User: The target is a winged helix-turn-helix domain-containing protein from Burkholderiaceae.

Target sequence: MQVEKQIQEADGSAWTALVRVQGVLYVASYVANRLSVRLGPYKHAPRRPRWAEEHVKRWAEQQIASLPADWICKHRELYE

Starting nanobody: QVQLVESGGGLVQPGGSLRLSCAASGFRIGAYDINWVRQPPGKGLEWVSDIGPNSILKTYADSVEGRFTIIRDNDKKMVYLQMTSLKTEDTAVYYCARGNLDSPYSHDVETLRYEGQGTQVTVSS

Advisor: Every structure and binding outcome here is a computed prediction, not a measurement.

User: Binder Gly30 and Gly52 have no steady target contacts. Is G30K+G52L bad news for binding?

Advisor: No, predicted binding improves greatly, making this the current lead. The pose shifts: Lys30 forms salt bridges with target Glu9 and Asp11, and Leu52 packs against target Val27. Charge pairing and hydrophobic contact may both help, though their shares are unclear.

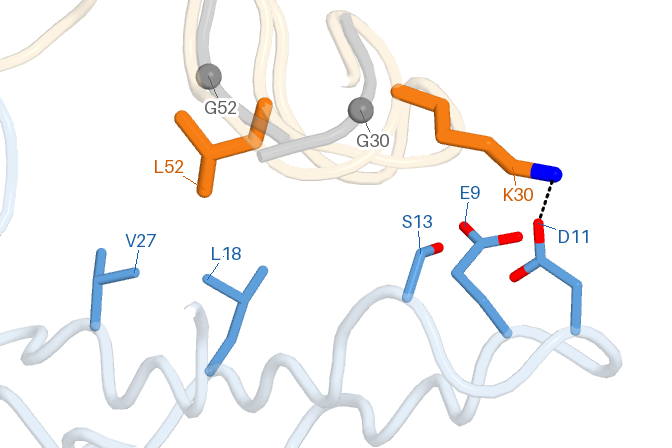
G30K+G52L is shown with target Glu9, Asp11 and Val27, with old side chains gray, new ones orange and target residues blue. These views use one predicted model apiece and draw its polar contacts as dashes; some don't hold up in repeat predictions, and the text doesn't count them.

User: Binder Asp33 forms a salt bridge with target Arg38, and Thr59 touches target Pro41. Say whether D33G+T59A raises binding.

Advisor: It doesn't; predicted binding falls sharply, so the lead stays. Ala59 still touches Pro41, but Gly33 has no steady partner, making the lost salt bridge the likelier cause.

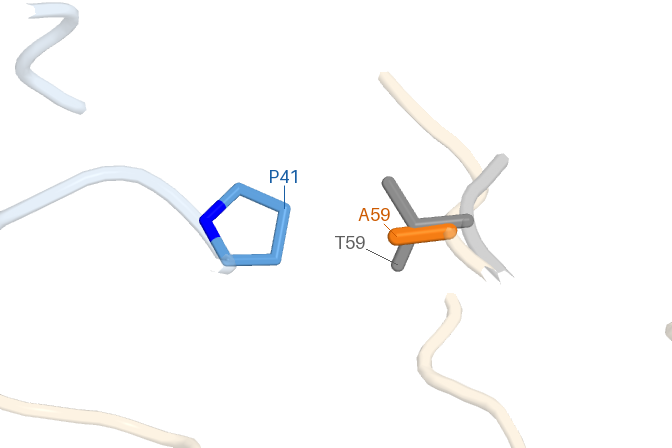
T59A is shown with target Pro41.

User: Binder Asn54 rests against target Ile7. Does N54G strengthen the binder's hold?

Advisor: No, modelled binding gets weaker, and the variant is dropped. Gly54 only grazes target Glu9 and Ala14, the pose shifts, and binder Lys30 loses its bridge to Glu9. Glycine may loosen the loop in this design.

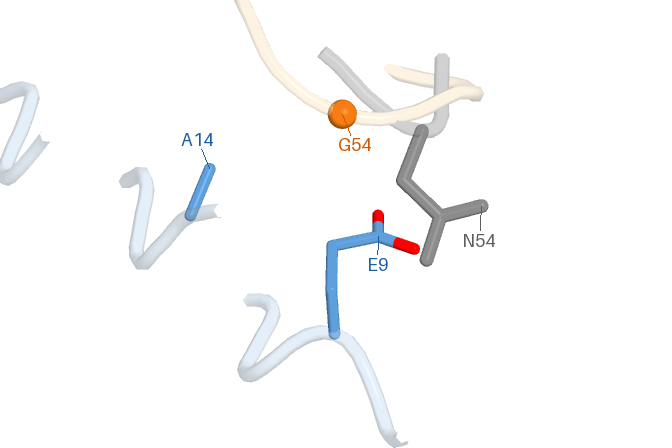
N54G is shown with target Glu9 and Ala14, the old binder overlaid on the new pose.

User: Binder Ala31 touches target Ser13 and Val31, while binder Leu57 touches target Leu18 and Pro41. Would A31G+L57W bind weaker than the current lead, or stronger?

Advisor: Much weaker, by prediction. Gly31 keeps only glancing contacts, and Trp57 leaves Leu18, lying against target Leu25 and Gly40 through Tyr42. Either the missing methyl or the bulky ring could spoil the fit.

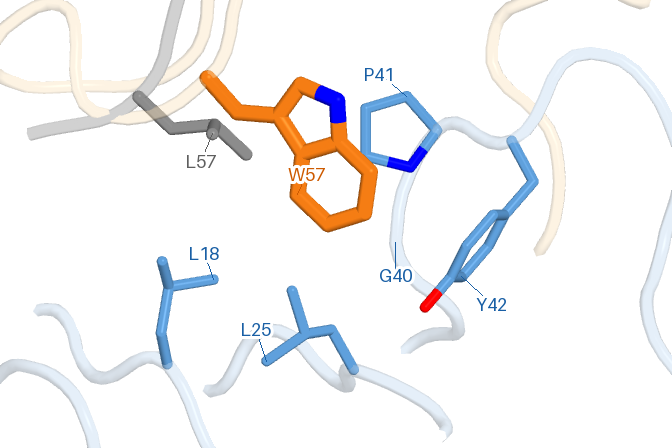
L57W is shown with target Leu18, Leu25, Pro41 and Tyr42.

User: Binder Tyr32 touches target Val31, and Asp102 forms a salt bridge with target Arg34. Is Y32T+D102S bad news?

Advisor: Yes, very bad news for predicted binding. Neither new residue holds a steady contact, so lost ring packing and lost charge pairing are both plausible causes.

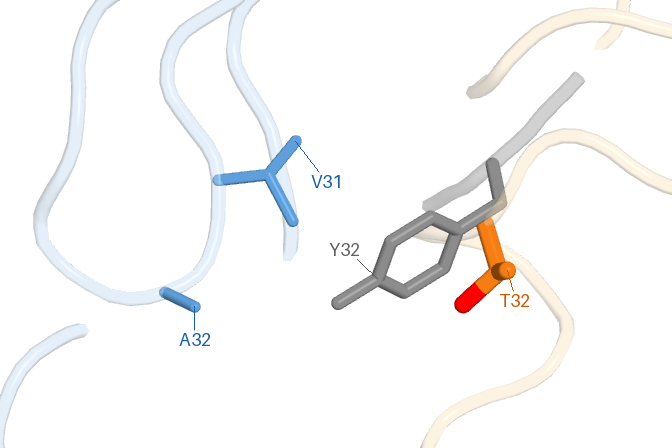
Y32T is shown with target Val31 and Ala32.

User: Binder Arg28 lies against target Leu78 and Tyr79, and binder Leu101 against target Val31. Say whether R28M+L101Y raises binding.

Advisor: It doesn't; computed binding drops steeply. Met28 moves to target Ala32, and Tyr101 to target Arg34 and Ser36. These contacts apparently fail to replace the original hydrophobic ones.

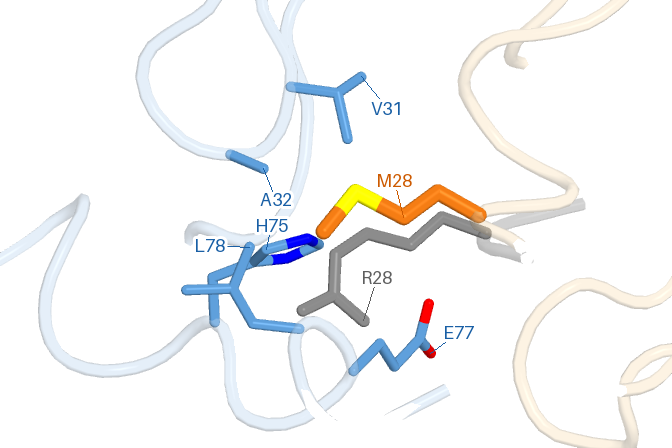
R28M is shown with target Ala32 and Leu78, the old binder overlaid on the new pose.

User: Binder Ser103 only brushes target Arg38. Does R28N+S103D, which also replaces the arginine against target Leu78 and Tyr79, strengthen binding?

Advisor: No, predicted binding gets much weaker. Asn28 keeps only Tyr79, and Asp103 hydrogen-bonds to Arg38 through its backbone. Binder Lys30, Tyr32 and Leu57 each lose an interaction, which may outweigh the new bonds.

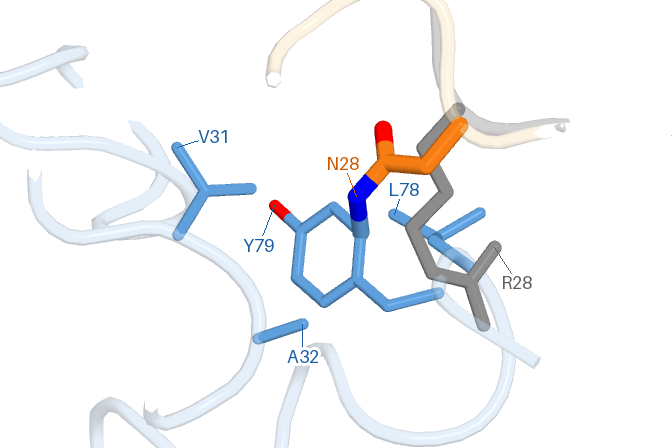
R28N is shown with target Leu78 and Tyr79, the old binder overlaid on the new pose.

User: Binder Leu101 touches target Val31, and Tyr105 touches target Leu39. Would L101F+Y105F bind weaker or stronger?

Advisor: Far weaker is the prediction. Phe101 adds target Arg34 and Ser36 as partners, while Phe105 meets target Gly40 and Pro41 and pairs backbones with Leu39. However, binder Lys30, Tyr32 and Leu57 lose the same interactions again, suggesting that local gains cost fit elsewhere.

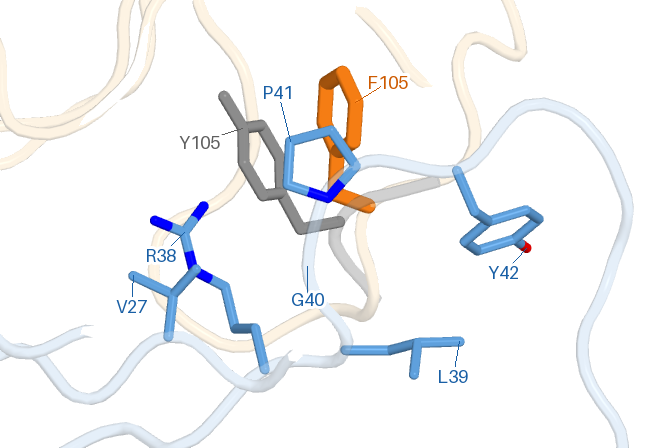
Y105F is shown with target Leu39, Gly40 and Pro41.

User: Y32F+D102G replaces the binder residues holding target Val31 and Arg34. Is that bad news?

Advisor: Yes, predicted binding is far worse. The pose is too uncertain for contacts to explain why, although glycine cannot supply aspartate's charge.

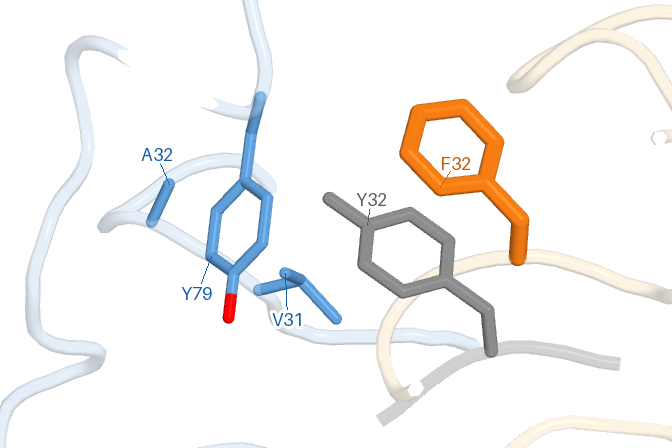
Y32F is shown with target Val31, Ala32 and Tyr79.

User: Binder His107 sits against target Pro41 and Tyr42, hydrogen-bonding to the Pro41 backbone. Say whether H107T raises binding.

Advisor: It doesn't; it greatly lowers modelled binding. Thr107 touches both residues but bonds to the Tyr42 backbone instead. Histidine's shape and bonding geometry probably suit this loop better.

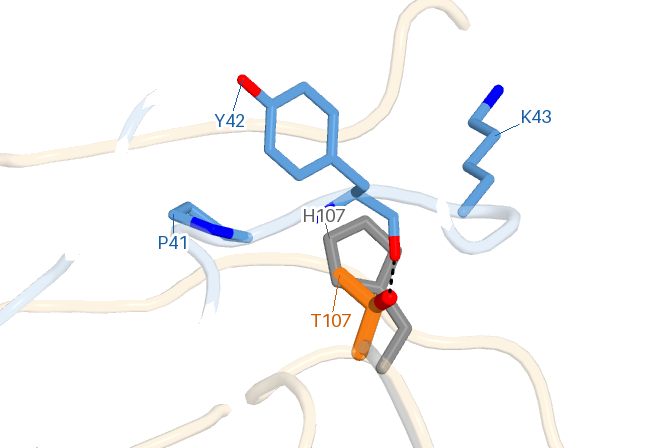
H107T is shown with target Pro41, Tyr42 and Lys43.

User: Binder Thr59 touches target Pro41, and Asp102 pairs with target Arg34. Does T59I+D102Q strengthen the hold?

Advisor: No, binding is predicted to weaken greatly. Ile59 retains Pro41, but neutral Gln102 merely skims target Arg34 and Ser36. Every Asp102 replacement so far suggests that its charge matters, though each comes with another substitution.

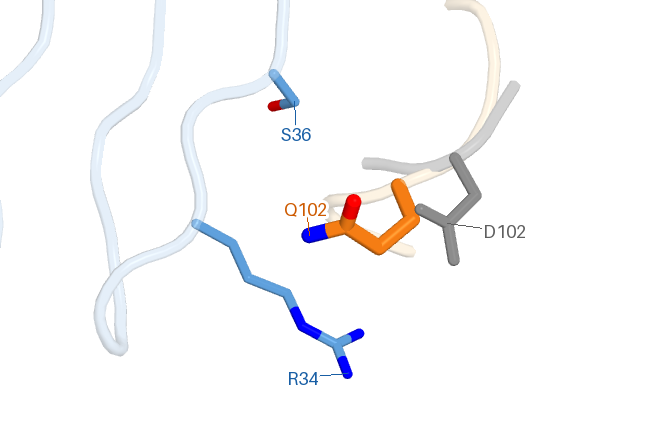
D102Q is shown with target Arg34 and Ser36.

User: Binder Ser106 hardly reaches target Gly40. Would S106T bind weaker than the current lead, or stronger?

Advisor: Stronger, by prediction, and it becomes the current lead. Thr106 packs against target Val27, Arg38 and Gly40 and makes a backbone-to-backbone hydrogen bond with target Leu39. The added methyl probably fills a gap and steadies the loop.

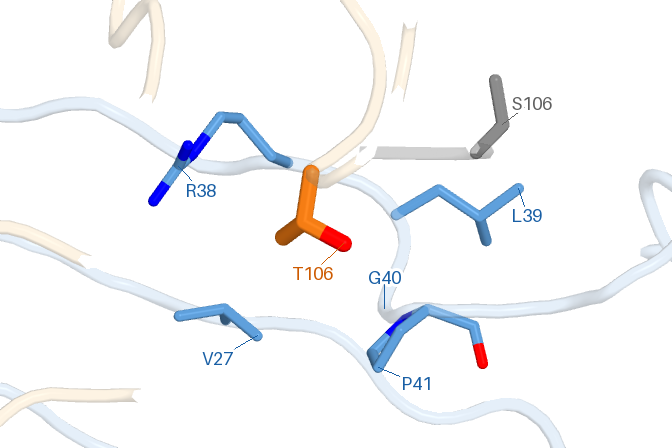
S106T is shown with target Val27, Arg38, Leu39 and Gly40, the old binder overlaid on the new pose.

User: Binder Gly99 grazes target Arg38, and Thr106 holds those new contacts. Is G99S+T106W bad news?

Advisor: Yes, computed binding suffers heavily. Ser99 still only grazes Arg38. Trp106 touches target Val27 and Leu39 through Pro41 but loses the backbone bond, so it may be too large.

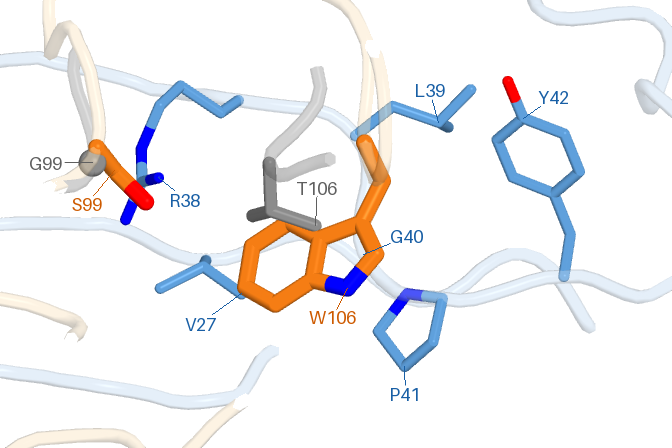
G99S+T106W is shown with target Val27, Arg38, Leu39 and Pro41.

User: Binder Ser103 has only a faint contact with target Arg38. Say whether S103Y raises binding.

Advisor: It doesn't; predicted binding plunges. Tyr103 gains no contact, while binder Thr106 loses target Val27 and its backbone bond with target Leu39. The ring probably disturbs the loop's shape.

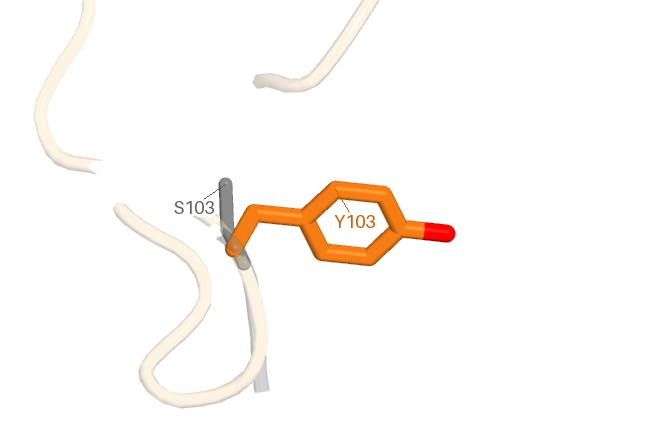
S103Y is shown, with no target residue near enough to draw.

User: Binder Arg28 touches target Leu78 and Tyr79, hydrogen-bonding to the Leu78 backbone, and binder Asn54 touches target Ile7. Does R28I+N54G strengthen binding?

Advisor: Yes, it strengthens predicted binding and becomes the current lead. Ile28 keeps both partners without the hydrogen bond, Gly54 skims target Ile7 and Glu9, and binder Thr106 adds a bond to target Leu39. Isoleucine plausibly suits the hydrophobic helix surface. N54G alone fares worse on the earlier lead, but the background differs, so neither substitution can take sole credit.

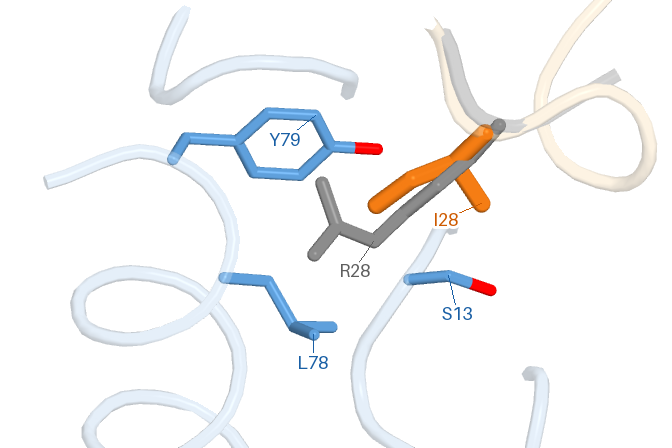
R28I is shown with target Ser13, Leu78 and Tyr79.

User: Binder Tyr105 touches target Leu39 and Tyr42, while binder Thr106 holds target Val27, Arg38 and Leu39. Would Y105S+T106I bind weaker or stronger?

Advisor: Probably neither; the predictions are roughly equal, so the lead stays. Ser105 still touches Leu39, and Ile106 keeps the packing and backbone pairing. Isoleucine branches like threonine, which may preserve the fit.

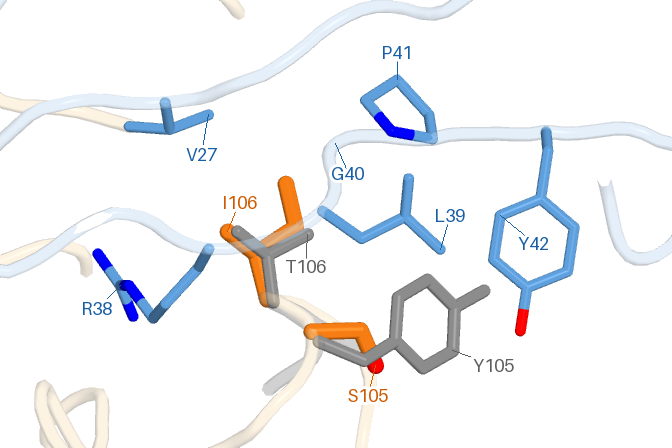
Y105S+T106I is shown with target Val27, Arg38, Leu39 and Tyr42.

User: Binder His107 rests on target Pro41, and Tyr105 on target Leu39 and Tyr42. Is Y105F+H107P bad news?

Advisor: Yes, modelled binding is far weaker. Phe105 keeps only Leu39, Pro107 has no steady partner, and binder Thr106 loses its packing. Since serine appears tolerable at 105, proline is the likelier culprit.

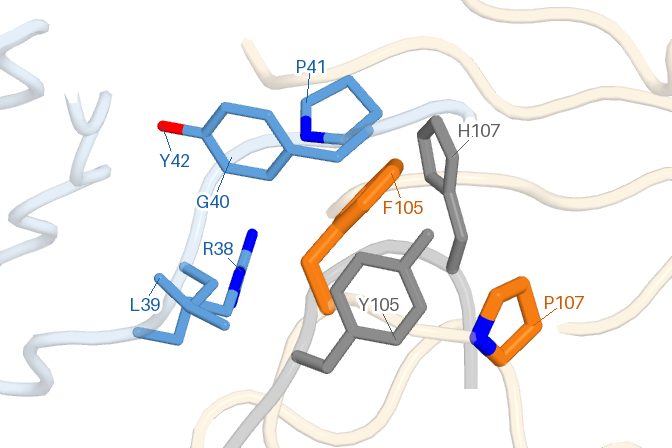
Y105F+H107P is shown with target Leu39, Pro41 and Tyr42.

User: Binder Asn100 just brushes target Arg38. Say whether N100E raises binding.

Advisor: It doesn't; predicted binding falls sharply. Glu100 forms no salt bridge with Arg38, and binder Asp102 loses its bridge to target Arg34. The longer, charged side chain may rearrange the loop.

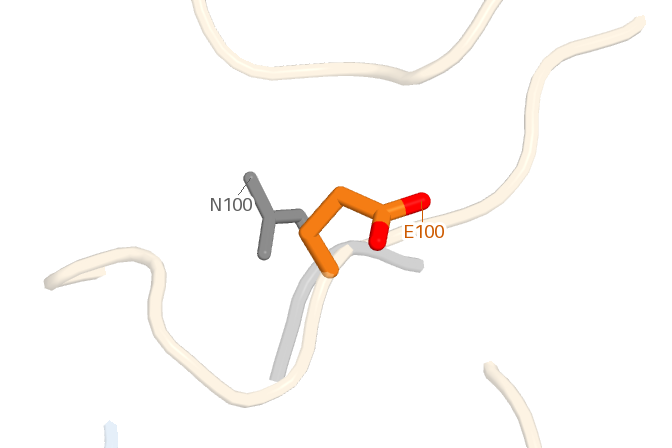
N100E is shown, with no target residue near enough to draw.

User: Which design is best overall, and what does this target want from a binder?

Advisor: The best carries R28I+G30K+G52L+N54G+S106T and is predicted to bind far better than the start, with a confidently modelled interface.

Final sequence: QVQLVESGGGLVQPGGSLRLSCAASGFIIKAYDINWVRQPPGKGLEWVSDILPGSILKTYADSVEGRFTIIRDNDKKMVYLQMTSLKTEDTAVYYCARGNLDSPYTHDVETLRYEGQGTQVTVSS

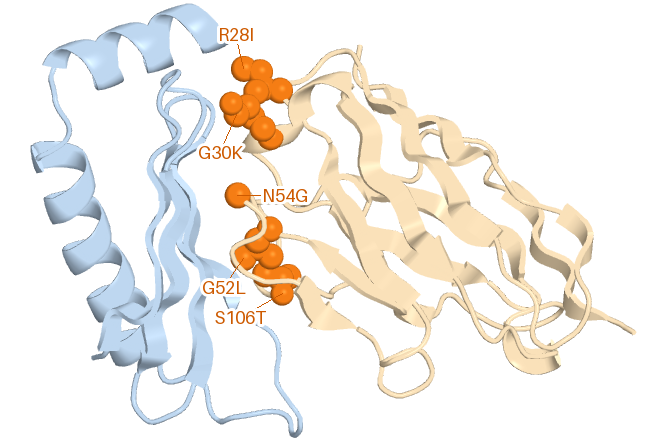
The final complex shows the target in pale blue and the binder in pale orange, with side chains changed from the start as orange spheres.

The predictions favor complementary charges: binder Lys30 facing target Glu9 and Asp11, and binder Asp33 and Asp102 facing target Arg38 and Arg34, respectively. They also favor hydrophobic packing, with Ile28 on target Leu78 and Tyr79, Tyr32 on target Val31, Leu52 on target Val27, and Leu57 on target Leu18 and Pro41. These preferences are inferred from paired substitutions.

Single substitutions support histidine at binder 107, beside target Pro41, and compact, branched threonine at 106, pairing backbones with target Leu39. The predictions argue against removing those salt bridges, putting large rings at binder 57, 101, 103 or 106, or placing glutamate at 100. Even residues that scarcely reach the target may keep their neighbors in position.